Researcher: The target is a DUF1659 domain-containing protein from Lentilactobacillus, possibly a single domain of it: MSNRAWMKSNVTYTFVGEGHEKGVKHSFAHIAQNVSADQIVDFAGVLKELTGDRVIDATIATTDHVGVE

The starting nanobody, numbered sequentially along its chain, is: QVQLVESGGGLVQAGDSLRVSCAGSGFTSPPRIMGWFRQAPGKEREFVASIFDDGDTKYADSVRGRFTISRDNAESMMYLQMNSLKPEDTAVYYCAAIALVRGPSGGPIYGLYWGQGTQVTVSS

Backbone model:
Amino acid sequence: MSNRAWMKSNVTYTFVGEGHEKGVKHSFAHIAQNVSADQIVDFAGVLKELTGDRVIDATIATTDHVGVE
Amino acid sequence: QVQLVESGGGLVQAGDSLRVSCAGSGFTSPPRIMGWFRQAPGKEREFVASIFDDGDTKYADSVRGRFTISRDNAESMMYLQMNSLKPEDTAVYYCAAIALVRGPSGGPIYGLYWGQGTQVTVSS
Repeated sequence: MSNRAWMKSNVTYTFVGEGHEKGVKHSFAHIAQNVSADQIVDFAGVLKELTGDRVIDATIATTDHVGVE
Repeated sequence: QVQLVESGGGLVQAGDSLRVSCAGSGFTSPPRIMGWFRQAPGKEREFVASIFDDGDTKYADSVRGRFTISRDNAESMMYLQMNSLKPEDTAVYYCAAIALVRGPSGGPIYGLYWGQGTQVTVSS
């Protein structure tokens, strides 16, 4: 039995382009626990199309809950 | 379900202004990103402008300084104010959004949604 359980995941993408030369970061909450790298890359493609920027980086942050008793 | 409906298109003369609107429904929360695209006859659809829910915007070079994108998150509306219109701005204008919806398994999932378009015609 595990005292550690997934709570949430967020993905942060870095957008670069005219007006965003140093990069702008936007985070997307409610990412599925089992998200794959391919899914993150596919979504980056959608973001590039919709925003007109390049997407040069993606980072995922996962939060778990740990029961201490 | 999710719907995006554009309005406000029409026939205007070069130098005129026109405002197009996009009304959204069916989202669980305001779209993270909304945008305008356009497609002229015989051309591929092209990016016009985008806006995040925090107000961060981007414009295509061809419209920068003439067009202004804005949104009203509470009313699920997005607008494109088009000033100093030129014949080359003639196109069908589409709105698009990336937003959370309820997925097949019941949890939230991001989706890309498109409207049906509104015609803008600029005569010389």

Modeller: All structures and binding effects here are computed predictions, untested by experiment.

Researcher: In the first round, what happens to affinity when D54Y and Y110N enter the binder together?

Modeller: Predicted affinity falls sharply. Originally, Asp54 in CDR2 only grazes target His26, while Tyr110 in CDR3 lies against target Phe28, Ala29, Ile31 and Phe43 and hydrogen-bonds to Ala29's backbone. The variant cannot be placed reliably. Losing the ring from that hydrophobic patch is a plausible cause, but the replacements aren't separated.

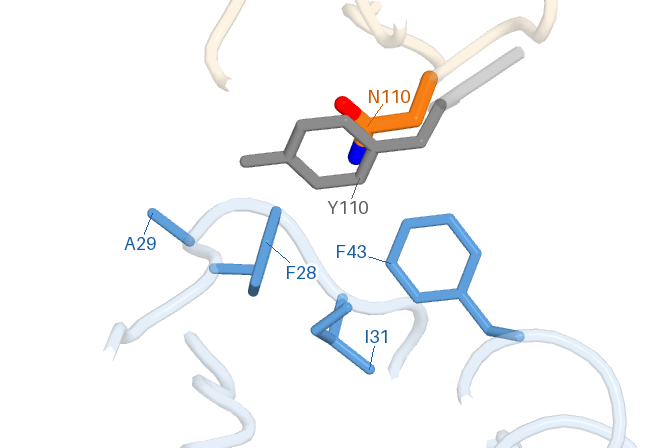
Y110N laid onto the earlier pose near target Phe28, Ala29, Ile31 and Phe43, with the old side chain gray, the new orange and target residues blue. Only one of the repeated predictions is pictured each time, with dashes for its possible hydrogen bonds; the discussion ignores those that don't recur across predictions.

Researcher: Is F52S with L112V harmful or helpful?

Modeller: Very harmful, the prediction says. Phe52 in CDR2 rests against target Phe15, His26 and Thr51, and Leu112 in CDR3 against the target's helical Val46 and Leu50. Both replacements remove hydrophobic bulk, and no dependable binding arrangement emerges. Either could be responsible.

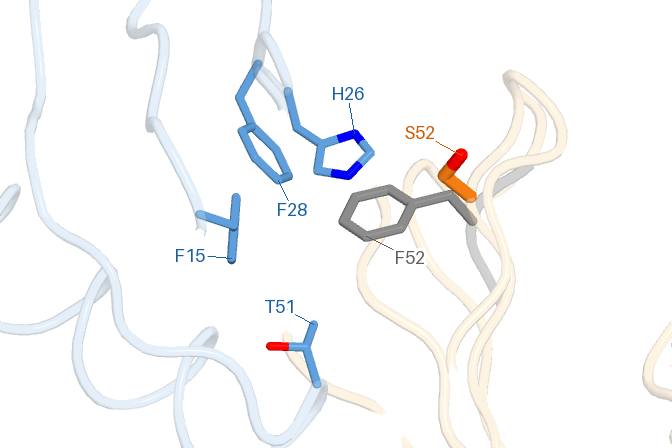
F52S near target Phe15, His26, Phe28 and Thr51.

Researcher: Is binding preserved with Y110L alone?

Modeller: No, predicted binding is greatly reduced, and the binder's placement is uncertain. Leucine is hydrophobic but lacks tyrosine's broad, flat ring, so hydrophobicity alone seems insufficient beside target Phe28 and Phe43.

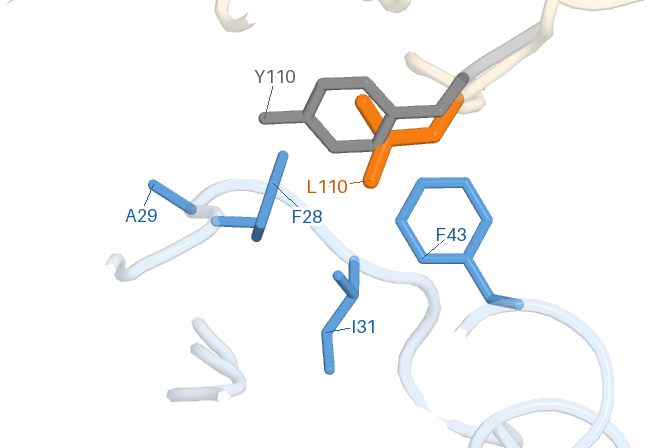
Y110L near target Phe28, Ala29, Ile31 and Phe43.

Researcher: What does L112F do to affinity?

Modeller: Computed affinity holds steady. Phenylalanine meets target Val46 and Leu50 just as leucine does, suggesting room for a larger group but no reward for it. The starting design remains the incumbent, the best so far.

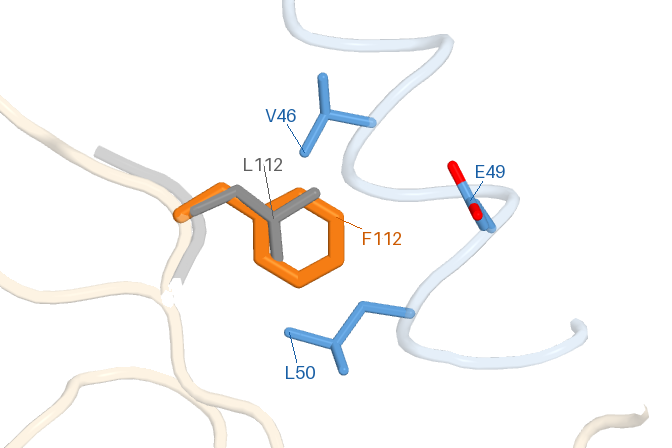
L112F near target Val46, Glu49 and Leu50.

Researcher: Does F52M hurt or help?

Modeller: It is predicted to hurt. Methionine keeps target His26 but loses Phe15 and Thr51. Binder Asp56 also loses its hydrogen bond and contact with His26, and binder Leu112 leaves target Leu50. A flexible chain probably fills this site less well than a rigid ring.

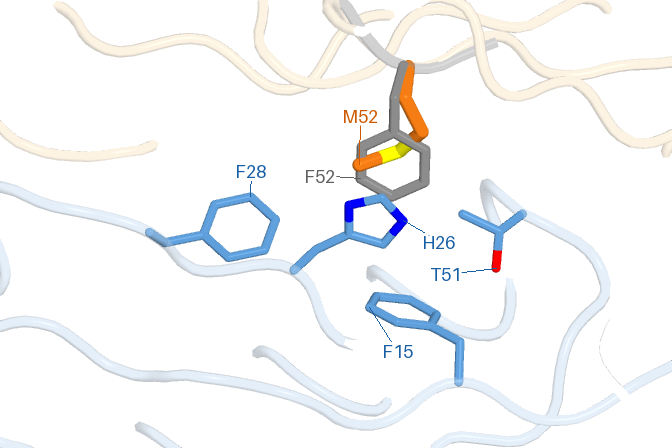
F52M near target Phe15, His26, Phe28 and Thr51.

Researcher: Does binding survive R32N with D54Y?

Modeller: It is reduced in the prediction. In CDR1, Arg32 touches target Phe28 and hydrogen-bonds to the backbone of target Ser27. Asn32 keeps Phe28 but bonds to target His26 instead, which Tyr54 now leans on too. Binder Ile98 gains target Leu47, but binder Asp56 loses its hydrogen bonds to target His20 and His26, and binder Lys58 its bond to target Glu18's backbone. Disrupting that polar network may outweigh the gains, though neither replacement can be singled out.

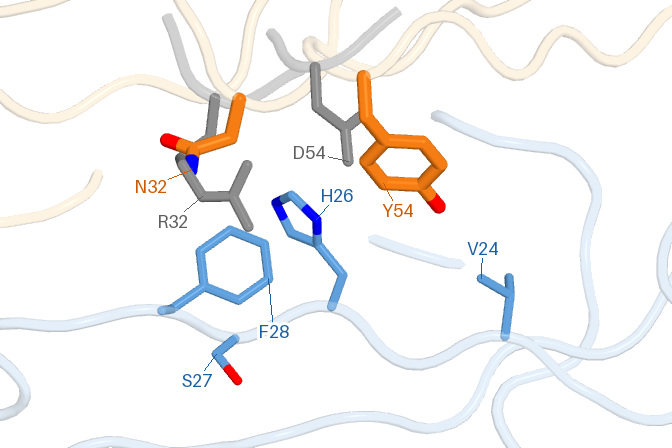
R32N and D54Y near target Val24, His26, Ser27 and Phe28.

Researcher: What happens to affinity with R32T?

Modeller: Modelled affinity barely moves. Threonine still touches target Phe28 but gives up the hydrogen bond to Ser27, which therefore looks dispensable.

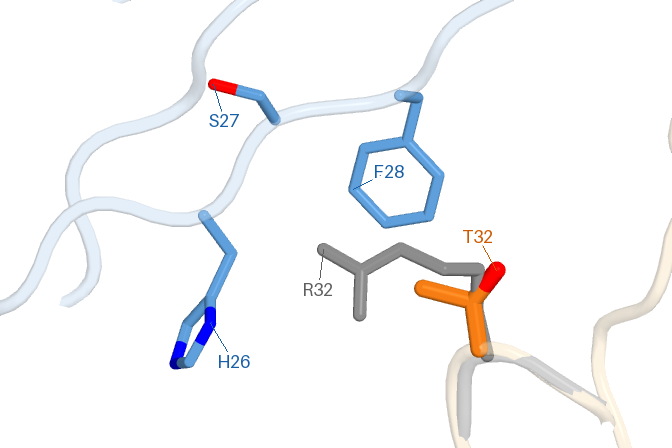
R32T near target His26, Ser27 and Phe28.

Researcher: Is I98S harmful or helpful?

Modeller: Harmful, as computed. Ile98 in CDR3 sits against Phe43, Val46 and Leu50 on the target's helix. Serine retains only Phe43, and binder Ile33 loses target Phe28. A small polar group likely leaves this greasy surface poorly covered.

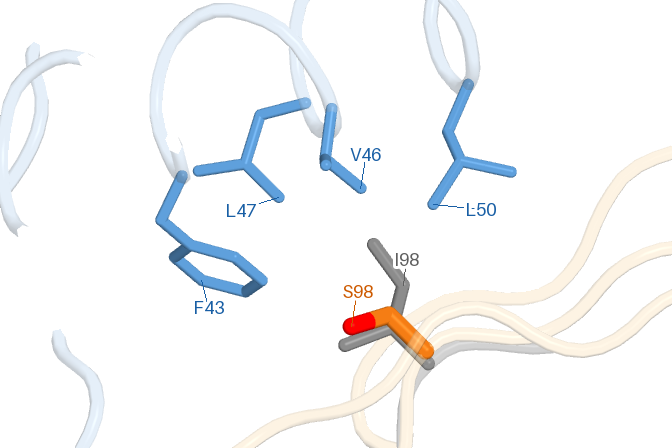
I98S near target Phe43, Val46, Leu47 and Leu50.

Researcher: Is binding preserved in the K58R variant?

Modeller: Preserved and greatly improved, by prediction, making this the incumbent. Lys58 in CDR2 forms a salt bridge with target Asp53 and a hydrogen bond to Glu18's backbone. Arginine keeps the bridge, trades that bond for one to target His20, and lies against His20, Thr51 and Asp53. Binder Asp56 gives up its own bond to His20, while binder Asp61 no longer sits near the like-charged Glu18. Arginine's flat guanidinium group probably helps by combining polar bonding with surface contact.

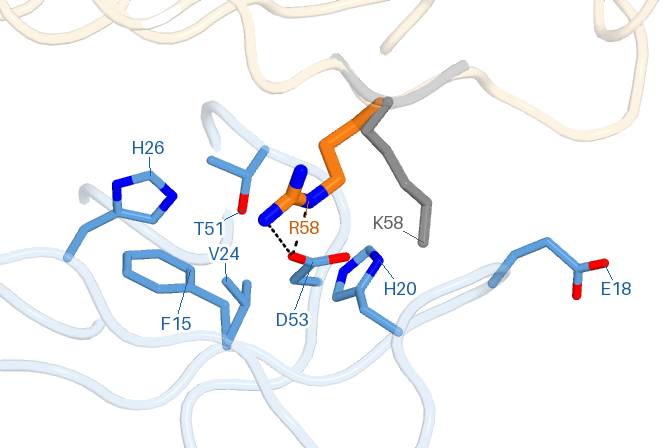
K58R near target Phe15, Glu18, His20, Val24, His26, Thr51 and Asp53.

Researcher: On that background, what does S50L do to affinity?

Modeller: Predicted affinity drops steeply. In the incumbent, Ser50 of CDR2 only brushes target Leu50 and Thr51. With leucine there is no trustworthy model of the complex; perhaps the space is too tight.

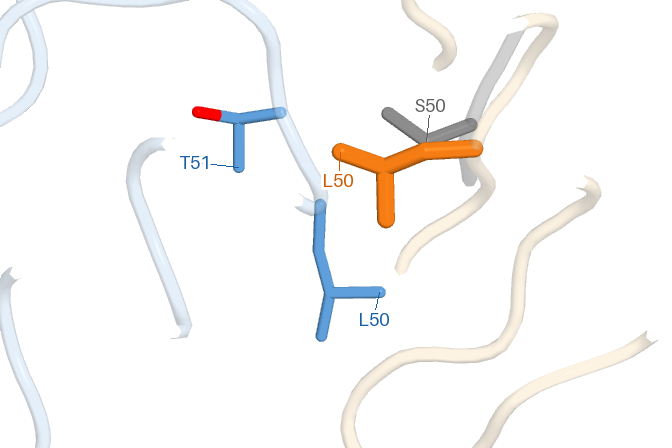
S50L near target Leu50 and Thr51.

Researcher: Does F52L help or harm?

Modeller: It is expected to harm binding severely. The complex becomes too uncertain to assign contacts. Leucine, like methionine, apparently cannot replace the ring among target Phe15, His26 and Thr51.

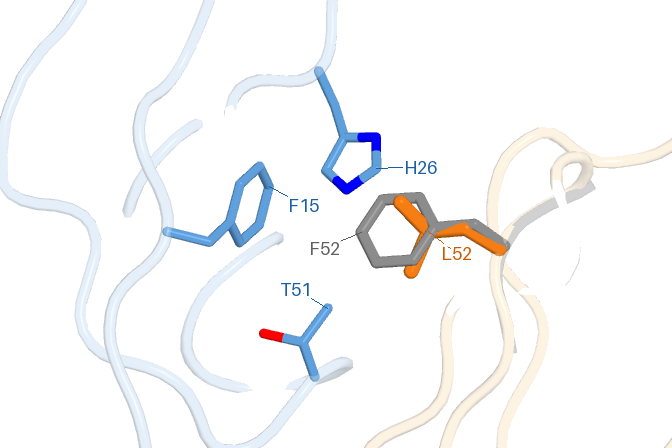
F52L near target Phe15, His26 and Thr51.

Researcher: Is binding retained with Y110I?

Modeller: No, computed binding is far weaker. Isoleucine still reaches target Phe28 and Phe43, but the hydrogen bond to Ala29's backbone disappears. Binder Arg58 also loses target Thr51, and binder Asp61 is back near target Glu18. The aromatic residue may help seat the wider interface.

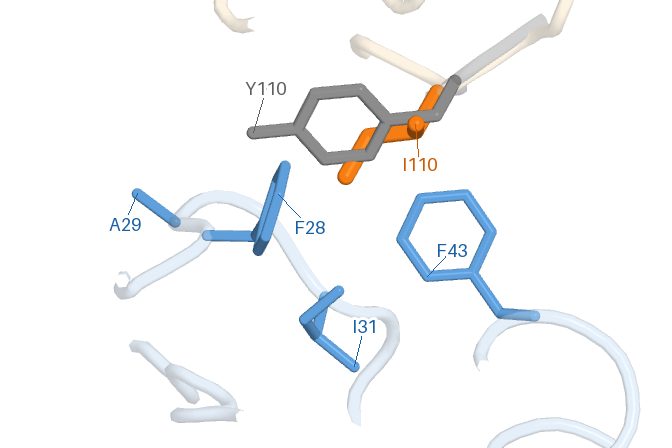
Y110I near target Phe28, Ala29, Ile31 and Phe43.

Researcher: How does affinity respond to R32Y?

Modeller: It stays about level in the prediction. Tyrosine keeps target Phe28 and moves the backbone hydrogen bond from Ser27 to Ala29. Binder Leu100 gains Phe28, and binder Ser105 bonds to target Asn34. However, binder Leu100 and Pro108 leave target His30, binder Ile33 leaves target Thr51, and binder Asp61 nears target Glu18. Gains and losses seem to cancel.

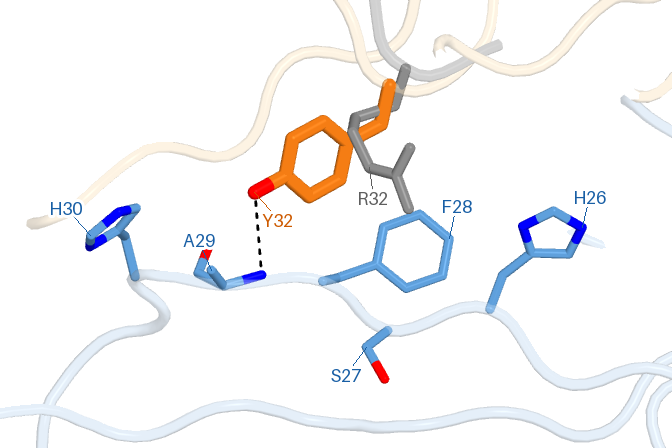
R32Y near target His26, Ser27, Phe28, Ala29 and His30.

Researcher: Is R58N with Y110W harmful or helpful?

Modeller: Neither, as modelled, so the incumbent stands. Asn58 loses target His20 and the salt bridge but hydrogen-bonds to target Asp53 and Thr51's backbone. Trp110 keeps tyrosine's contacts with target Phe28 and Phe43 and the bond to Ala29. Binder Ser50 gains contact and a backbone hydrogen bond with Thr51, while binder Asp61 approaches target Glu18. One replacement could be offsetting the other.

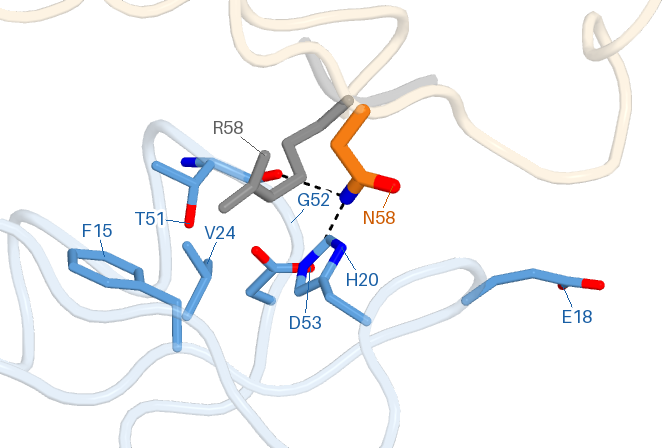
R58N near target Phe15, Glu18, His20, Val24, Thr51, Gly52 and Asp53.

Researcher: Is binding preserved with I33D and A96T?

Modeller: No, it is predicted to be much weaker, with no reliable placement. Ile33 in CDR1 covers target Leu50 and Thr51, while Ala96 in CDR3 scarcely reaches Leu50. Burying a charge there would be costly, but threonine's extra bulk could also contribute.

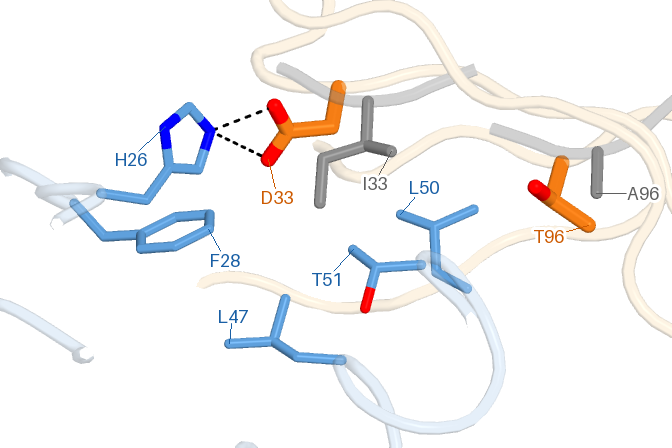
I33D and A96T near target His26, Phe28, Leu47, Leu50 and Thr51.

Researcher: What happens to affinity with I33L?

Modeller: Predicted affinity rises, and this becomes the incumbent. Leucine touches the same target Leu50 and Thr51, and binder Leu112 loses target Val46, so the contacts don't explain the gain. Leucine's different branching may simply fit better.

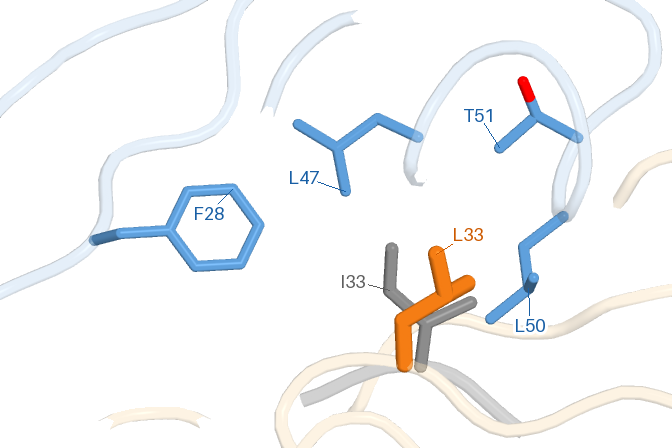
I33L near target Phe28, Leu47, Leu50 and Thr51.

Researcher: Do R32K and Y110W together hurt or help?

Modeller: They help, by prediction, and both join the incumbent. Lys32 keeps arginine's contact with target Phe28 and its bond to Ser27's backbone. Trp110 keeps Phe28 and the bond to target Ala29's backbone, but loses tyrosine's close contacts with Ala29, Ile31 and Phe43. That doesn't account for an improvement, and neither replacement can take sole credit.

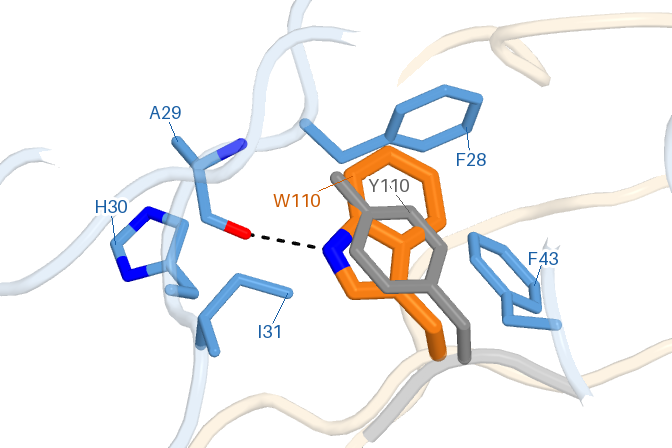
Y110W near target Phe28, Ala29, His30, Ile31 and Phe43.

Researcher: Does binding hold up with F52G?

Modeller: No, modelled binding falls heavily, and the binder's position is unresolved. Glycine removes the side chain altogether, presumably leaving a cavity beside target Phe15, His26 and Thr51.

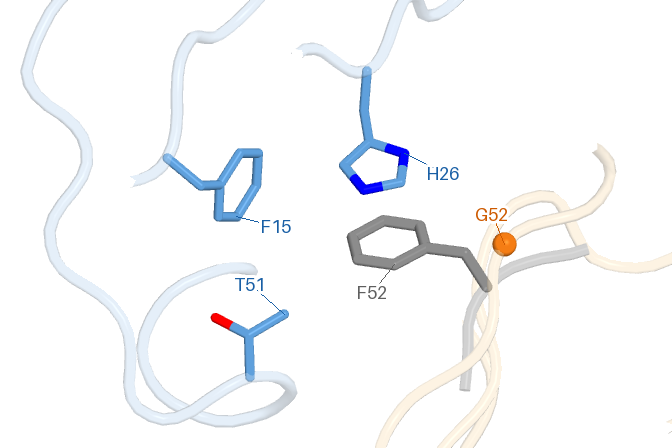
F52G near target Phe15, His26 and Thr51.

Researcher: What does P108Q do to affinity?

Modeller: Computed affinity is essentially unchanged, so proline stays. Glutamine at this CDR3 position keeps the contact with target His30 and adds a hydrogen bond, which may merely replace one with water.

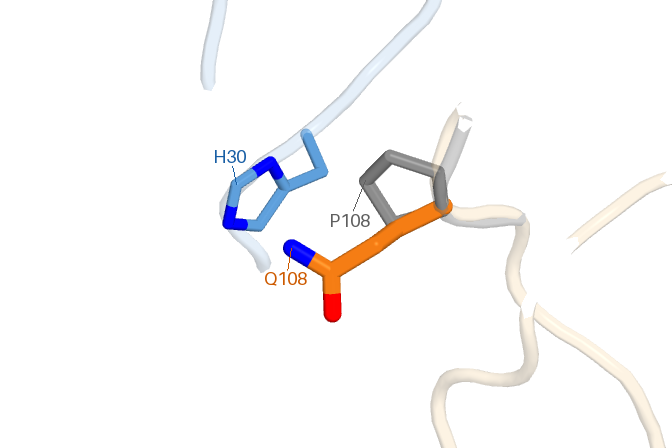
P108Q near target His30.

Researcher: Which design comes out best overall?

Modeller: The one carrying R32K, I33L, K58R and Y110W, predicted to bind far better than the start through a confidently modelled interface: QVQLVESGGGLVQAGDSLRVSCAGSGFTSPPKLMGWFRQAPGKEREFVASIFDDGDTRYADSVRGRFTISRDNAESMMYLQMNSLKPEDTAVYYCAAIALVRGPSGGPIWGLYWGQGTQVTVSS

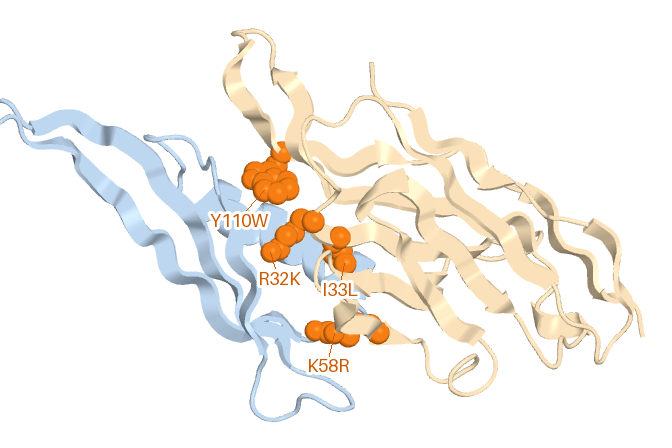
The whole final complex, with the target pale blue, the binder pale orange and side chains that differ from the start as orange spheres.

Researcher: What does this target want from a binder?

Modeller: The predictions favor aromatic residues at two binder positions: phenylalanine at 52, against target Phe15, His26 and Thr51, and tyrosine or tryptophan at 110, beside target Phe28 and bonded to Ala29's backbone. They also favor hydrophobic cover over the target's helix around Leu50, from binder Leu33, Ile98 and leucine or phenylalanine at 112. The framework's Phe37 and Phe47 lie there too, though neither is varied.

At binder position 58, they prefer arginine to lysine for engaging target His20, Thr51 and Asp53, though asparagine paired with Trp110 holds level. Binder positions 32 and 108 appear more forgiving. The predictions argue against non-aromatic residues at 52 or 110, bulk at binder position 50, a small polar group at 98 and, less certainly, a charge at 33.